Student: What surface of the target does this binder cover?

Tutor: It covers one face of a helix and the neighbouring loops on a bacterial DUF4160 domain-containing protein. The patch mixes positively charged and hydrophobic side chains. All the structures and binding effects we discuss are computed predictions, not measurements.

Student: The target's sequence is: MPTISMFYGIIIRMLFMDTQQDHLPHLHVEYQGKRAVISIPEGNLLEGDLPAKKLRLVQAWVAIHEDELMADWALAVNGEPVFPIDPLR

The starting 86-residue minibinder is: SERRRRIAESPEFKREFRALARRHISPDLTEDKADARIRFFASLPAETIRELREREANKDNLTDASVNFIIAAMLYSKLMRKALAA

Suppose we change binder arginine 55 to tyrosine, in helix 4, where the arginine has no lasting target contact. Is that a predicted upgrade?

Tutor: No, more of a wash. The tyrosine finds no steady partner either, and binder Arg23 loses its hydrogen bond to the backbone of target Glu42. The starting design remains our baseline, the best so far.

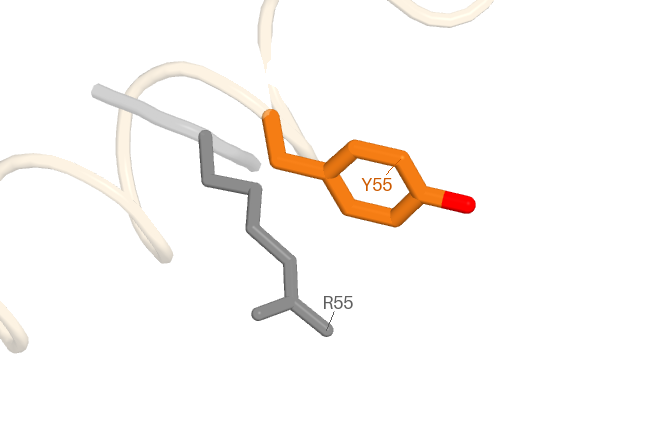
Arginine 55 to tyrosine, with the old side chain gray and the new orange; target residues, blue in close-ups, are too distant to appear here. These views use one predicted model apiece and draw its polar contacts as dashes; the text counts only contacts that most of the models share.

Student: Next come binder arginine 53 to tyrosine, leucine 62 to serine and isoleucine 70 to arginine. The first two only graze the target, while Ile70, in helix 5, rests against target Tyr8. Is predicted binding stronger or weaker?

Tutor: Far weaker, and no reliable binding arrangement emerges. Burying a charge in place of isoleucine may be costly, but the three changes cannot be separated.

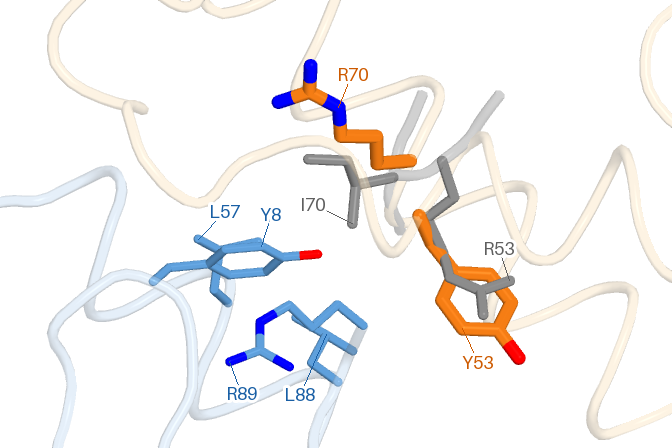
Arginine 53 to tyrosine and isoleucine 70 to arginine, overlaid on the earlier pose beside target Tyr8, Leu57, Leu88 and Arg89.

Student: Binder Leu75, in helix 5, just brushes target Ile64. Does leucine 75 to phenylalanine raise, lower or preserve modelled binding?

Tutor: It raises it. The ring settles against target Ala60 and Ile64, probably covering hydrophobic surface that leucine hardly reaches. This mutant becomes the baseline.

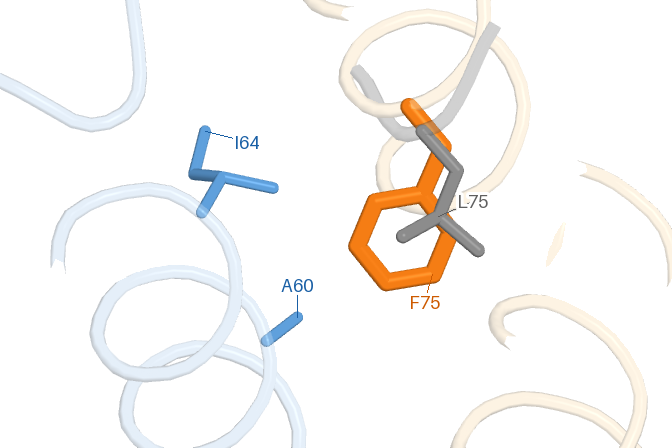
Leucine 75 to phenylalanine, with target Ala60 and Ile64.

Student: Binder Thr63 sits in a loop, lightly touching target Lys53. Is it true that threonine 63 to serine leaves predicted binding unaffected?

Tutor: Yes, essentially. Serine keeps that light touch, and binder Arg53 gains a hydrogen bond to the backbone of target Arg89. Threonine's methyl group seems dispensable, and the baseline stands.

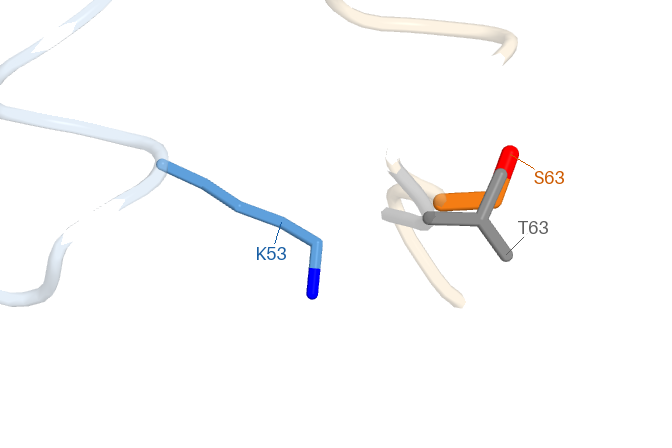
Threonine 63 to serine, with target Lys53.

Student: Take binder arginine 53 to glutamine, leucine 62 to glutamate and phenylalanine 75 to isoleucine. The arginine skims target Tyr8, Leu88 and Arg89, the leucine skims target Lys53, Lys54 and Leu57, and the ring covers target Ala60 and Ile64. Would the modelled grip strengthen?

Tutor: No, it weakens. Gln53 meets target Arg89 and Glu62 forms a salt bridge with target Lys54, but Ile75 scarcely reaches target Ile64, whose backbone also loses a hydrogen bond from binder Lys78. Those losses may outweigh the gains.

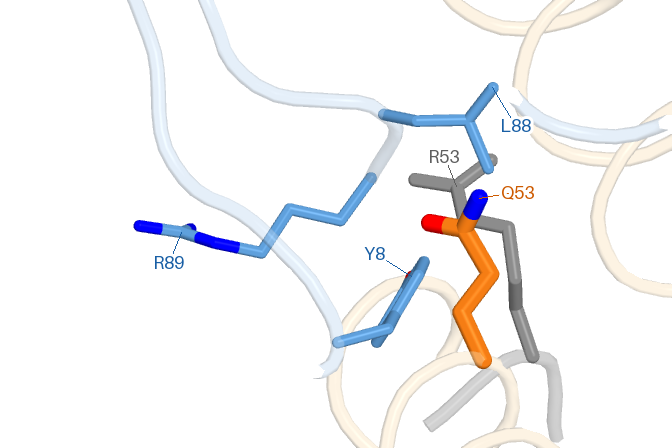
Arginine 53 to glutamine, with target Tyr8, Leu88 and Arg89.

Student: Binder Ile71, in helix 5, lies against target Arg56 and Ala60. Compared with the baseline, does isoleucine 71 to tyrosine improve predicted binding?

Tutor: No, it declines sharply, and the binder cannot be placed with confidence. The likely reason is too little room for a tyrosine ring against the target helix.

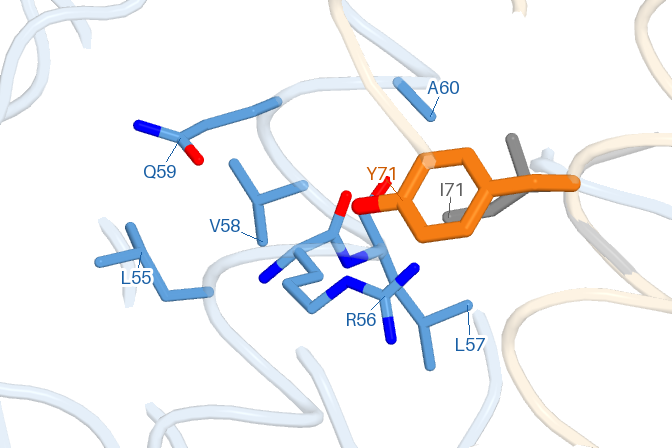
Isoleucine 71 to tyrosine, overlaid on the earlier pose beside target Leu55 through Ala60.

Student: Suppose we combine binder histidine 24 to phenylalanine, arginine 50 to alanine and valine 67 to glutamate. His24 touches target Ala63 and hydrogen-bonds through its backbone to target Arg56. Arg50 has no steady partner, and Val67 nestles among target Lys53, Arg56 and Leu57. Is that a predicted upgrade?

Tutor: No, a large downgrade. Phe24 adds contact with target Gln59 and Ala60, and Glu67 pairs with target Arg56, but binder Ile71 loses its packing on that arginine. A charge may suit valine's snug site poorly, though this mutant cannot single it out.

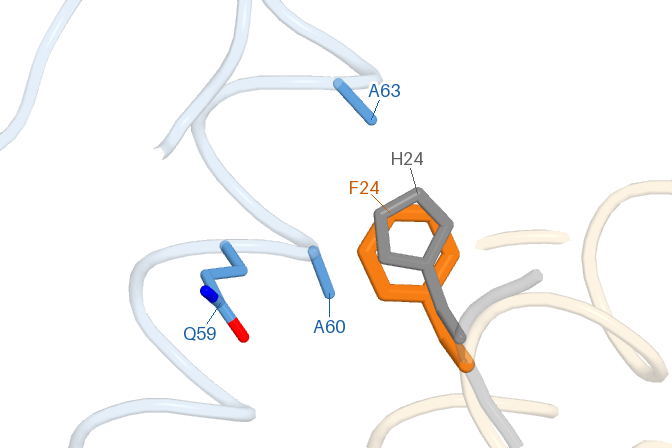
Histidine 24 to phenylalanine, with target Gln59, Ala60 and Ala63.

Student: Binder Asp64, in helix 5, makes a salt bridge with target Lys53. With aspartate 64 to proline, is computed binding stronger or weaker?

Tutor: Weaker. Proline touches the lysine but cannot pair with its charge. A new backbone hydrogen bond from binder Leu62 to that lysine apparently fails to compensate, and binder Lys78 loses its bond to target Ile64.

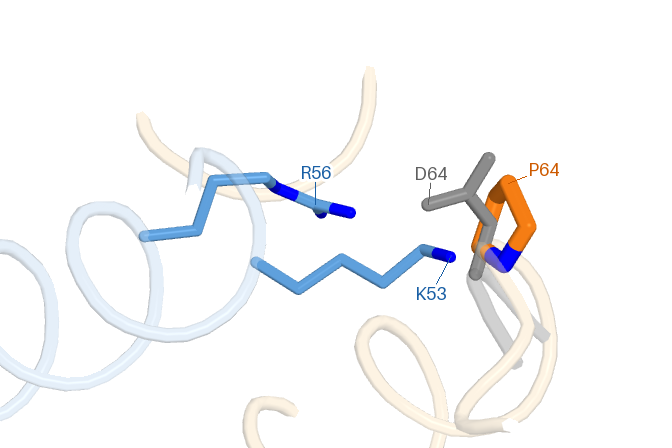
Aspartate 64 to proline, with target Lys53 and Arg56.

Student: Consider binder arginine 50 to phenylalanine, alanine 57 to tyrosine and asparagine 68 to tyrosine. Arg50 lacks a regular contact, Ala57 sits against target Tyr8, and Asn68 hydrogen-bonds to target Arg56. Does this raise, lower or preserve predicted binding?

Tutor: It lowers it. Phe50 reaches target Arg89, and Tyr57 hydrogen-bonds to target Tyr8 and Lys54. However, target Arg56 loses its hydrogen bonds with binder positions 68 and 24, which may matter more than the additions.

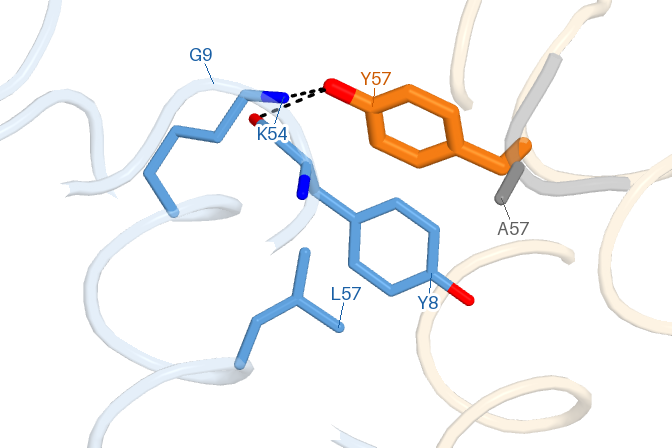
Alanine 57 to tyrosine, with target Tyr8, Gly9, Lys54 and Leu57.

Student: Binder Arg53, in helix 4, only skims target Tyr8, Leu88 and Arg89. Is it true that arginine 53 to alanine leaves binding unaffected?

Tutor: No, binding is predicted to rise. Alanine merely grazes target Tyr8, but binder Asp64 gains a salt bridge with target Arg56, and binder Met74 meets target Arg89. Removing a long, positive side chain near Arg89 may let the surfaces settle together. This is the new baseline.

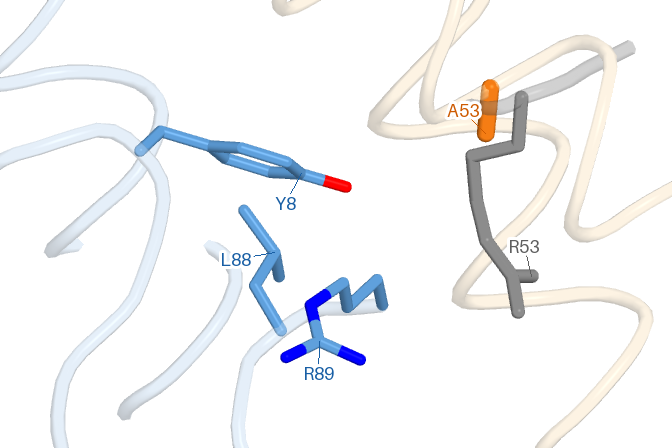
Arginine 53 to alanine, with target Tyr8, Leu88 and Arg89.

Student: Along the same helix, binder Ala57 rests on target Tyr8. Would alanine 57 to leucine strengthen the modelled grip?

Tutor: No, it weakens it. Leucine still contacts the tyrosine, but the bridge from binder Asp64 to target Arg56 disappears. Extra bulk may disturb the fit, which would also agree with the earlier mutant carrying tyrosine here.

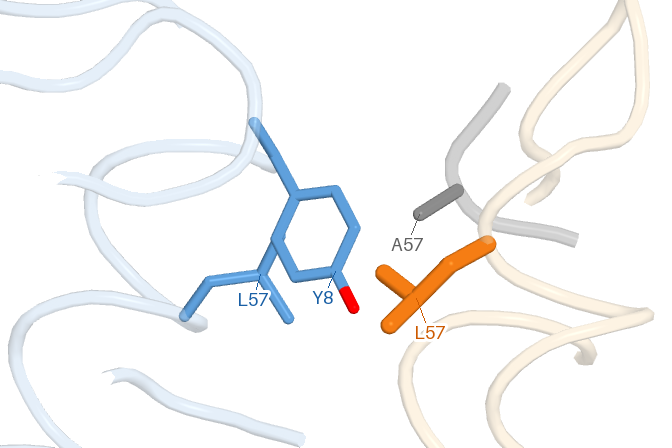
Alanine 57 to leucine, with target Tyr8 and Leu57.

Student: Binder Asn68, in helix 5, hydrogen-bonds to target Arg56. Does asparagine 68 to aspartate improve on the baseline?

Tutor: No, predicted binding is on a par, so the baseline stays. The hydrogen bond becomes a salt bridge, but the cost of stripping water from a charged group may cancel the added attraction.

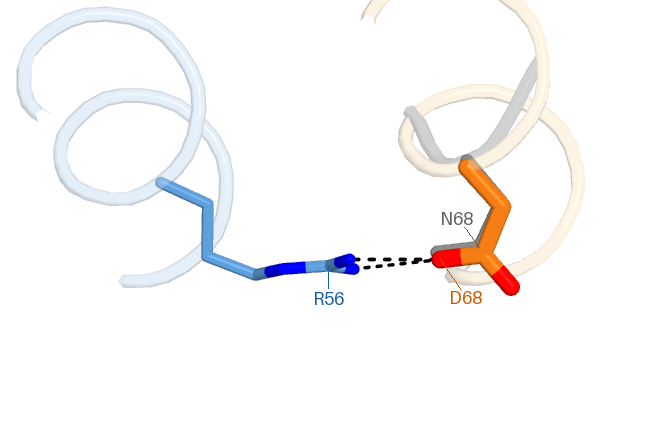
Asparagine 68 to aspartate, with target Arg56.

Student: Suppose binder leucine 44 to asparagine and lysine 78 to phenylalanine accompany asparagine 68 to aspartate. Leu44 is a loop residue without steady target contact, and Asn68 bonds to target Arg56. Lys78 lies on target Ile64, bonds to its backbone and pairs with target Glu68. Is that a predicted upgrade?

Tutor: Yes, and all three changes enter the baseline. Phe78 packs against target Ile64, Asp68 bridges to target Arg56, and Asn44 has no regular partner. The ring plausibly suits that hydrophobic spot, but its contribution is not isolated.

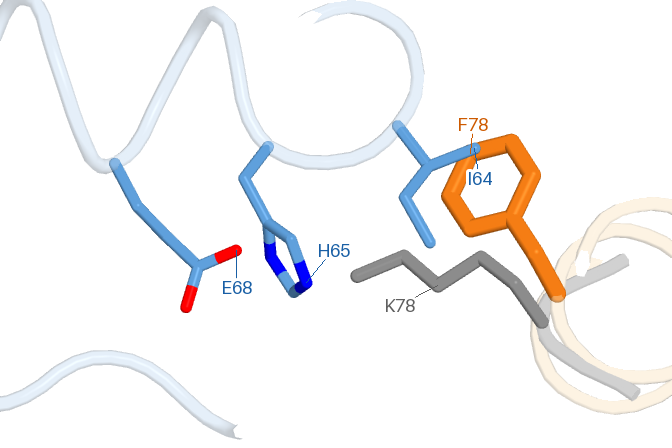
Lysine 78 to phenylalanine, with target Ile64, His65 and Glu68.

Student: Back in the loop, binder Thr63 brushes target Lys53. With threonine 63 to tyrosine, is expected binding stronger or weaker?

Tutor: Much weaker. The binder shifts, the tyrosine finds no stable contact, and binder Asp64 loses its bridge to target Arg56. Since serine is tolerated, a small hydroxyl side chain may be needed to cap the start of helix 5.

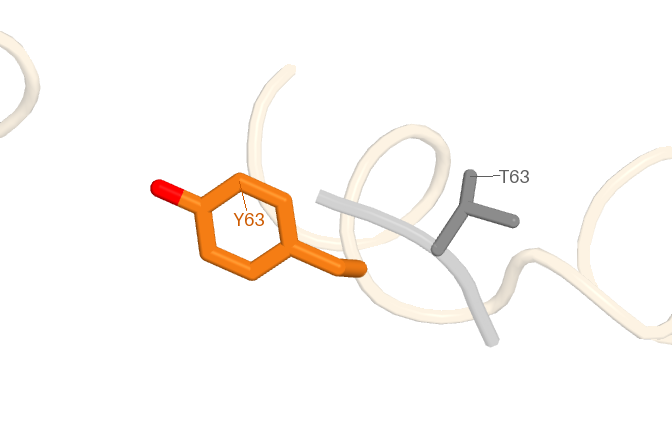
Threonine 63 to tyrosine, with the old binder overlaid on the new pose and no target residue near enough to draw.

Student: Now take binder glutamate 31 to aspartate and arginine 37 to tyrosine, in helix 3, plus arginine 55 to tyrosine. None of the old residues steadily contacts the target. Does this raise, lower or preserve computed binding?

Tutor: It raises it, and all three are carried forward. Only Tyr55 reaches the target, grazing its Tyr8, and that change alone made little difference earlier. Binder Arg50 no longer sits near the like charge of target Arg89, which may help, but direct contacts do not explain the gain.

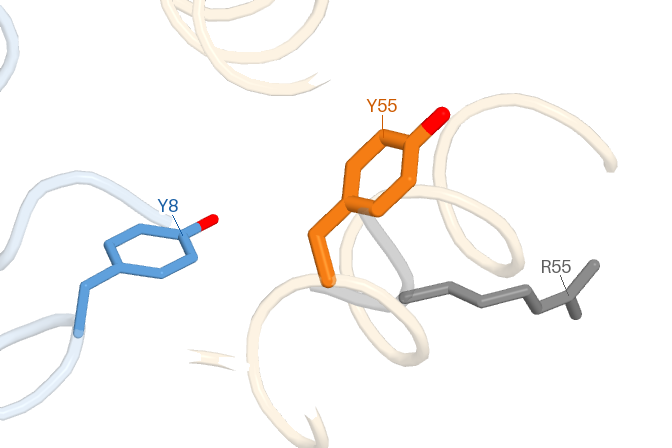
Arginine 55 to tyrosine, with target Tyr8.

Student: Binder His24, in helix 2, still touches target Ala63 and bonds through its backbone to target Arg56. Is it true that histidine 24 to phenylalanine alone leaves binding unaffected?

Tutor: No, predicted binding drops. Phenylalanine keeps those contacts and adds target Gln59 and Ala60, yet binder Asp64 loses its bridge to target Lys53. The larger ring perhaps nudges the rest of the interface out of place.

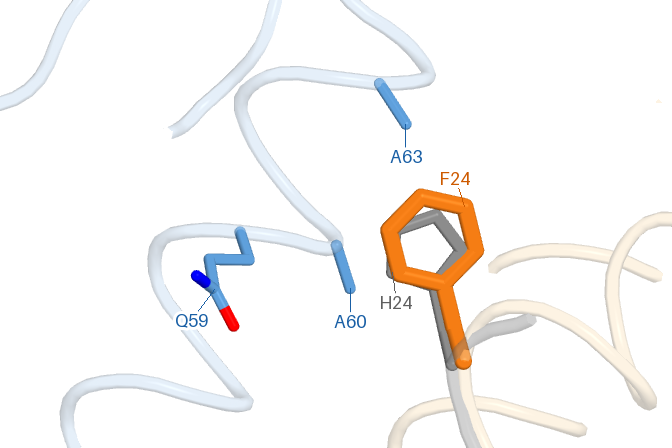
Histidine 24 to phenylalanine, with target Gln59, Ala60 and Ala63.

Student: What about binder isoleucine 25 to aspartate, aspartate 60 to serine and methionine 74 to aspartate? Ile25 grazes target Arg56, Asp60 hydrogen-bonds to target Tyr31 and Gln32, and Met74 lies against target Ile64 and Leu88. Would the modelled grip strengthen?

Tutor: No, it weakens greatly. Asp25 gains a salt bridge with target Arg56, but Ser60 loses the hydrogen bonds. Asp74 leaves target Ile64, contacting target Leu88 and Arg89. Lost bonds and a charge on hydrophobic surface could both contribute.

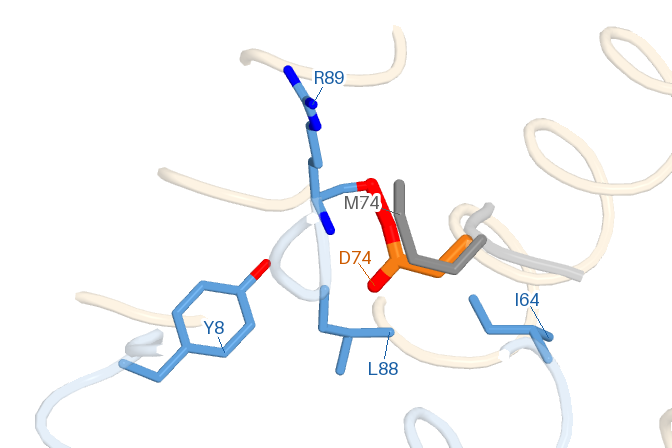
Methionine 74 to aspartate, with target Tyr8, Ile64, Leu88 and Arg89.

Student: With binder His24 contacting target Arg56 and Ala63 in the baseline, does histidine 24 to tryptophan improve predicted binding?

Tutor: No, it declines. Tryptophan rests against target Gln59 and Ala63, but the backbone bond to target Arg56 is gone. As with phenylalanine, a larger, greasier ring seems to fit less well than histidine.

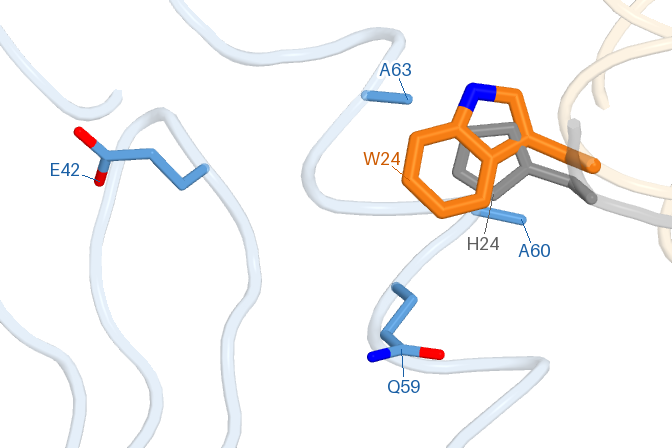
Histidine 24 to tryptophan, with target Glu42, Gln59, Ala60 and Ala63.

Student: Which design comes out best overall?

Tutor: The one whose changes give the binder Asp31, Tyr37, Asn44, Ala53, Tyr55, Asp68, Phe75 and Phe78. It is predicted to bind far better than the start, with a confidently modelled interface. Its sequence is: SERRRRIAESPEFKREFRALARRHISPDLTDDKADAYIRFFASNPAETIRELAEYEANKDNLTDASVDFIIAAMFYSFLMRKALAA

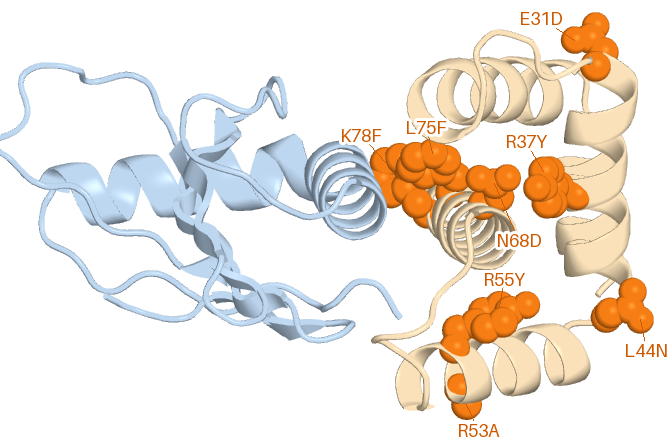
The final complex, with the target pale blue, the binder pale orange and side chains that differ from the start as orange spheres.

Student: So what does this target want from a binder?

Tutor: The predictions favor a hydrophobic face on binder helix 5. Val67 and Ile71 cover the target helix from Lys53 to Ala60, while binder Ile70 meets target Tyr8, Leu57 and Leu88. Binder Met74, Phe75 and Phe78 gather around target Ile64, with the clearest evidence for an aromatic ring at position 75.

Around that face, they favor polar partners: binder Asp64 for target Lys53, aspartate or asparagine at binder position 68 for target Arg56, and the backbone of binder His24 for that same arginine. Binder Asp60 supplies hydrogen bonds to target Tyr31 and Gln32.

They also favor small side chains at binder positions 53, 57 and 63, and disfavor larger rings at 24 and 71. Charges at 67, 70 and 74 look risky, although that evidence comes only from combined changes. Extra contacts tend not to improve predicted binding when existing ones to target Lys53 or Arg56 are lost along the way.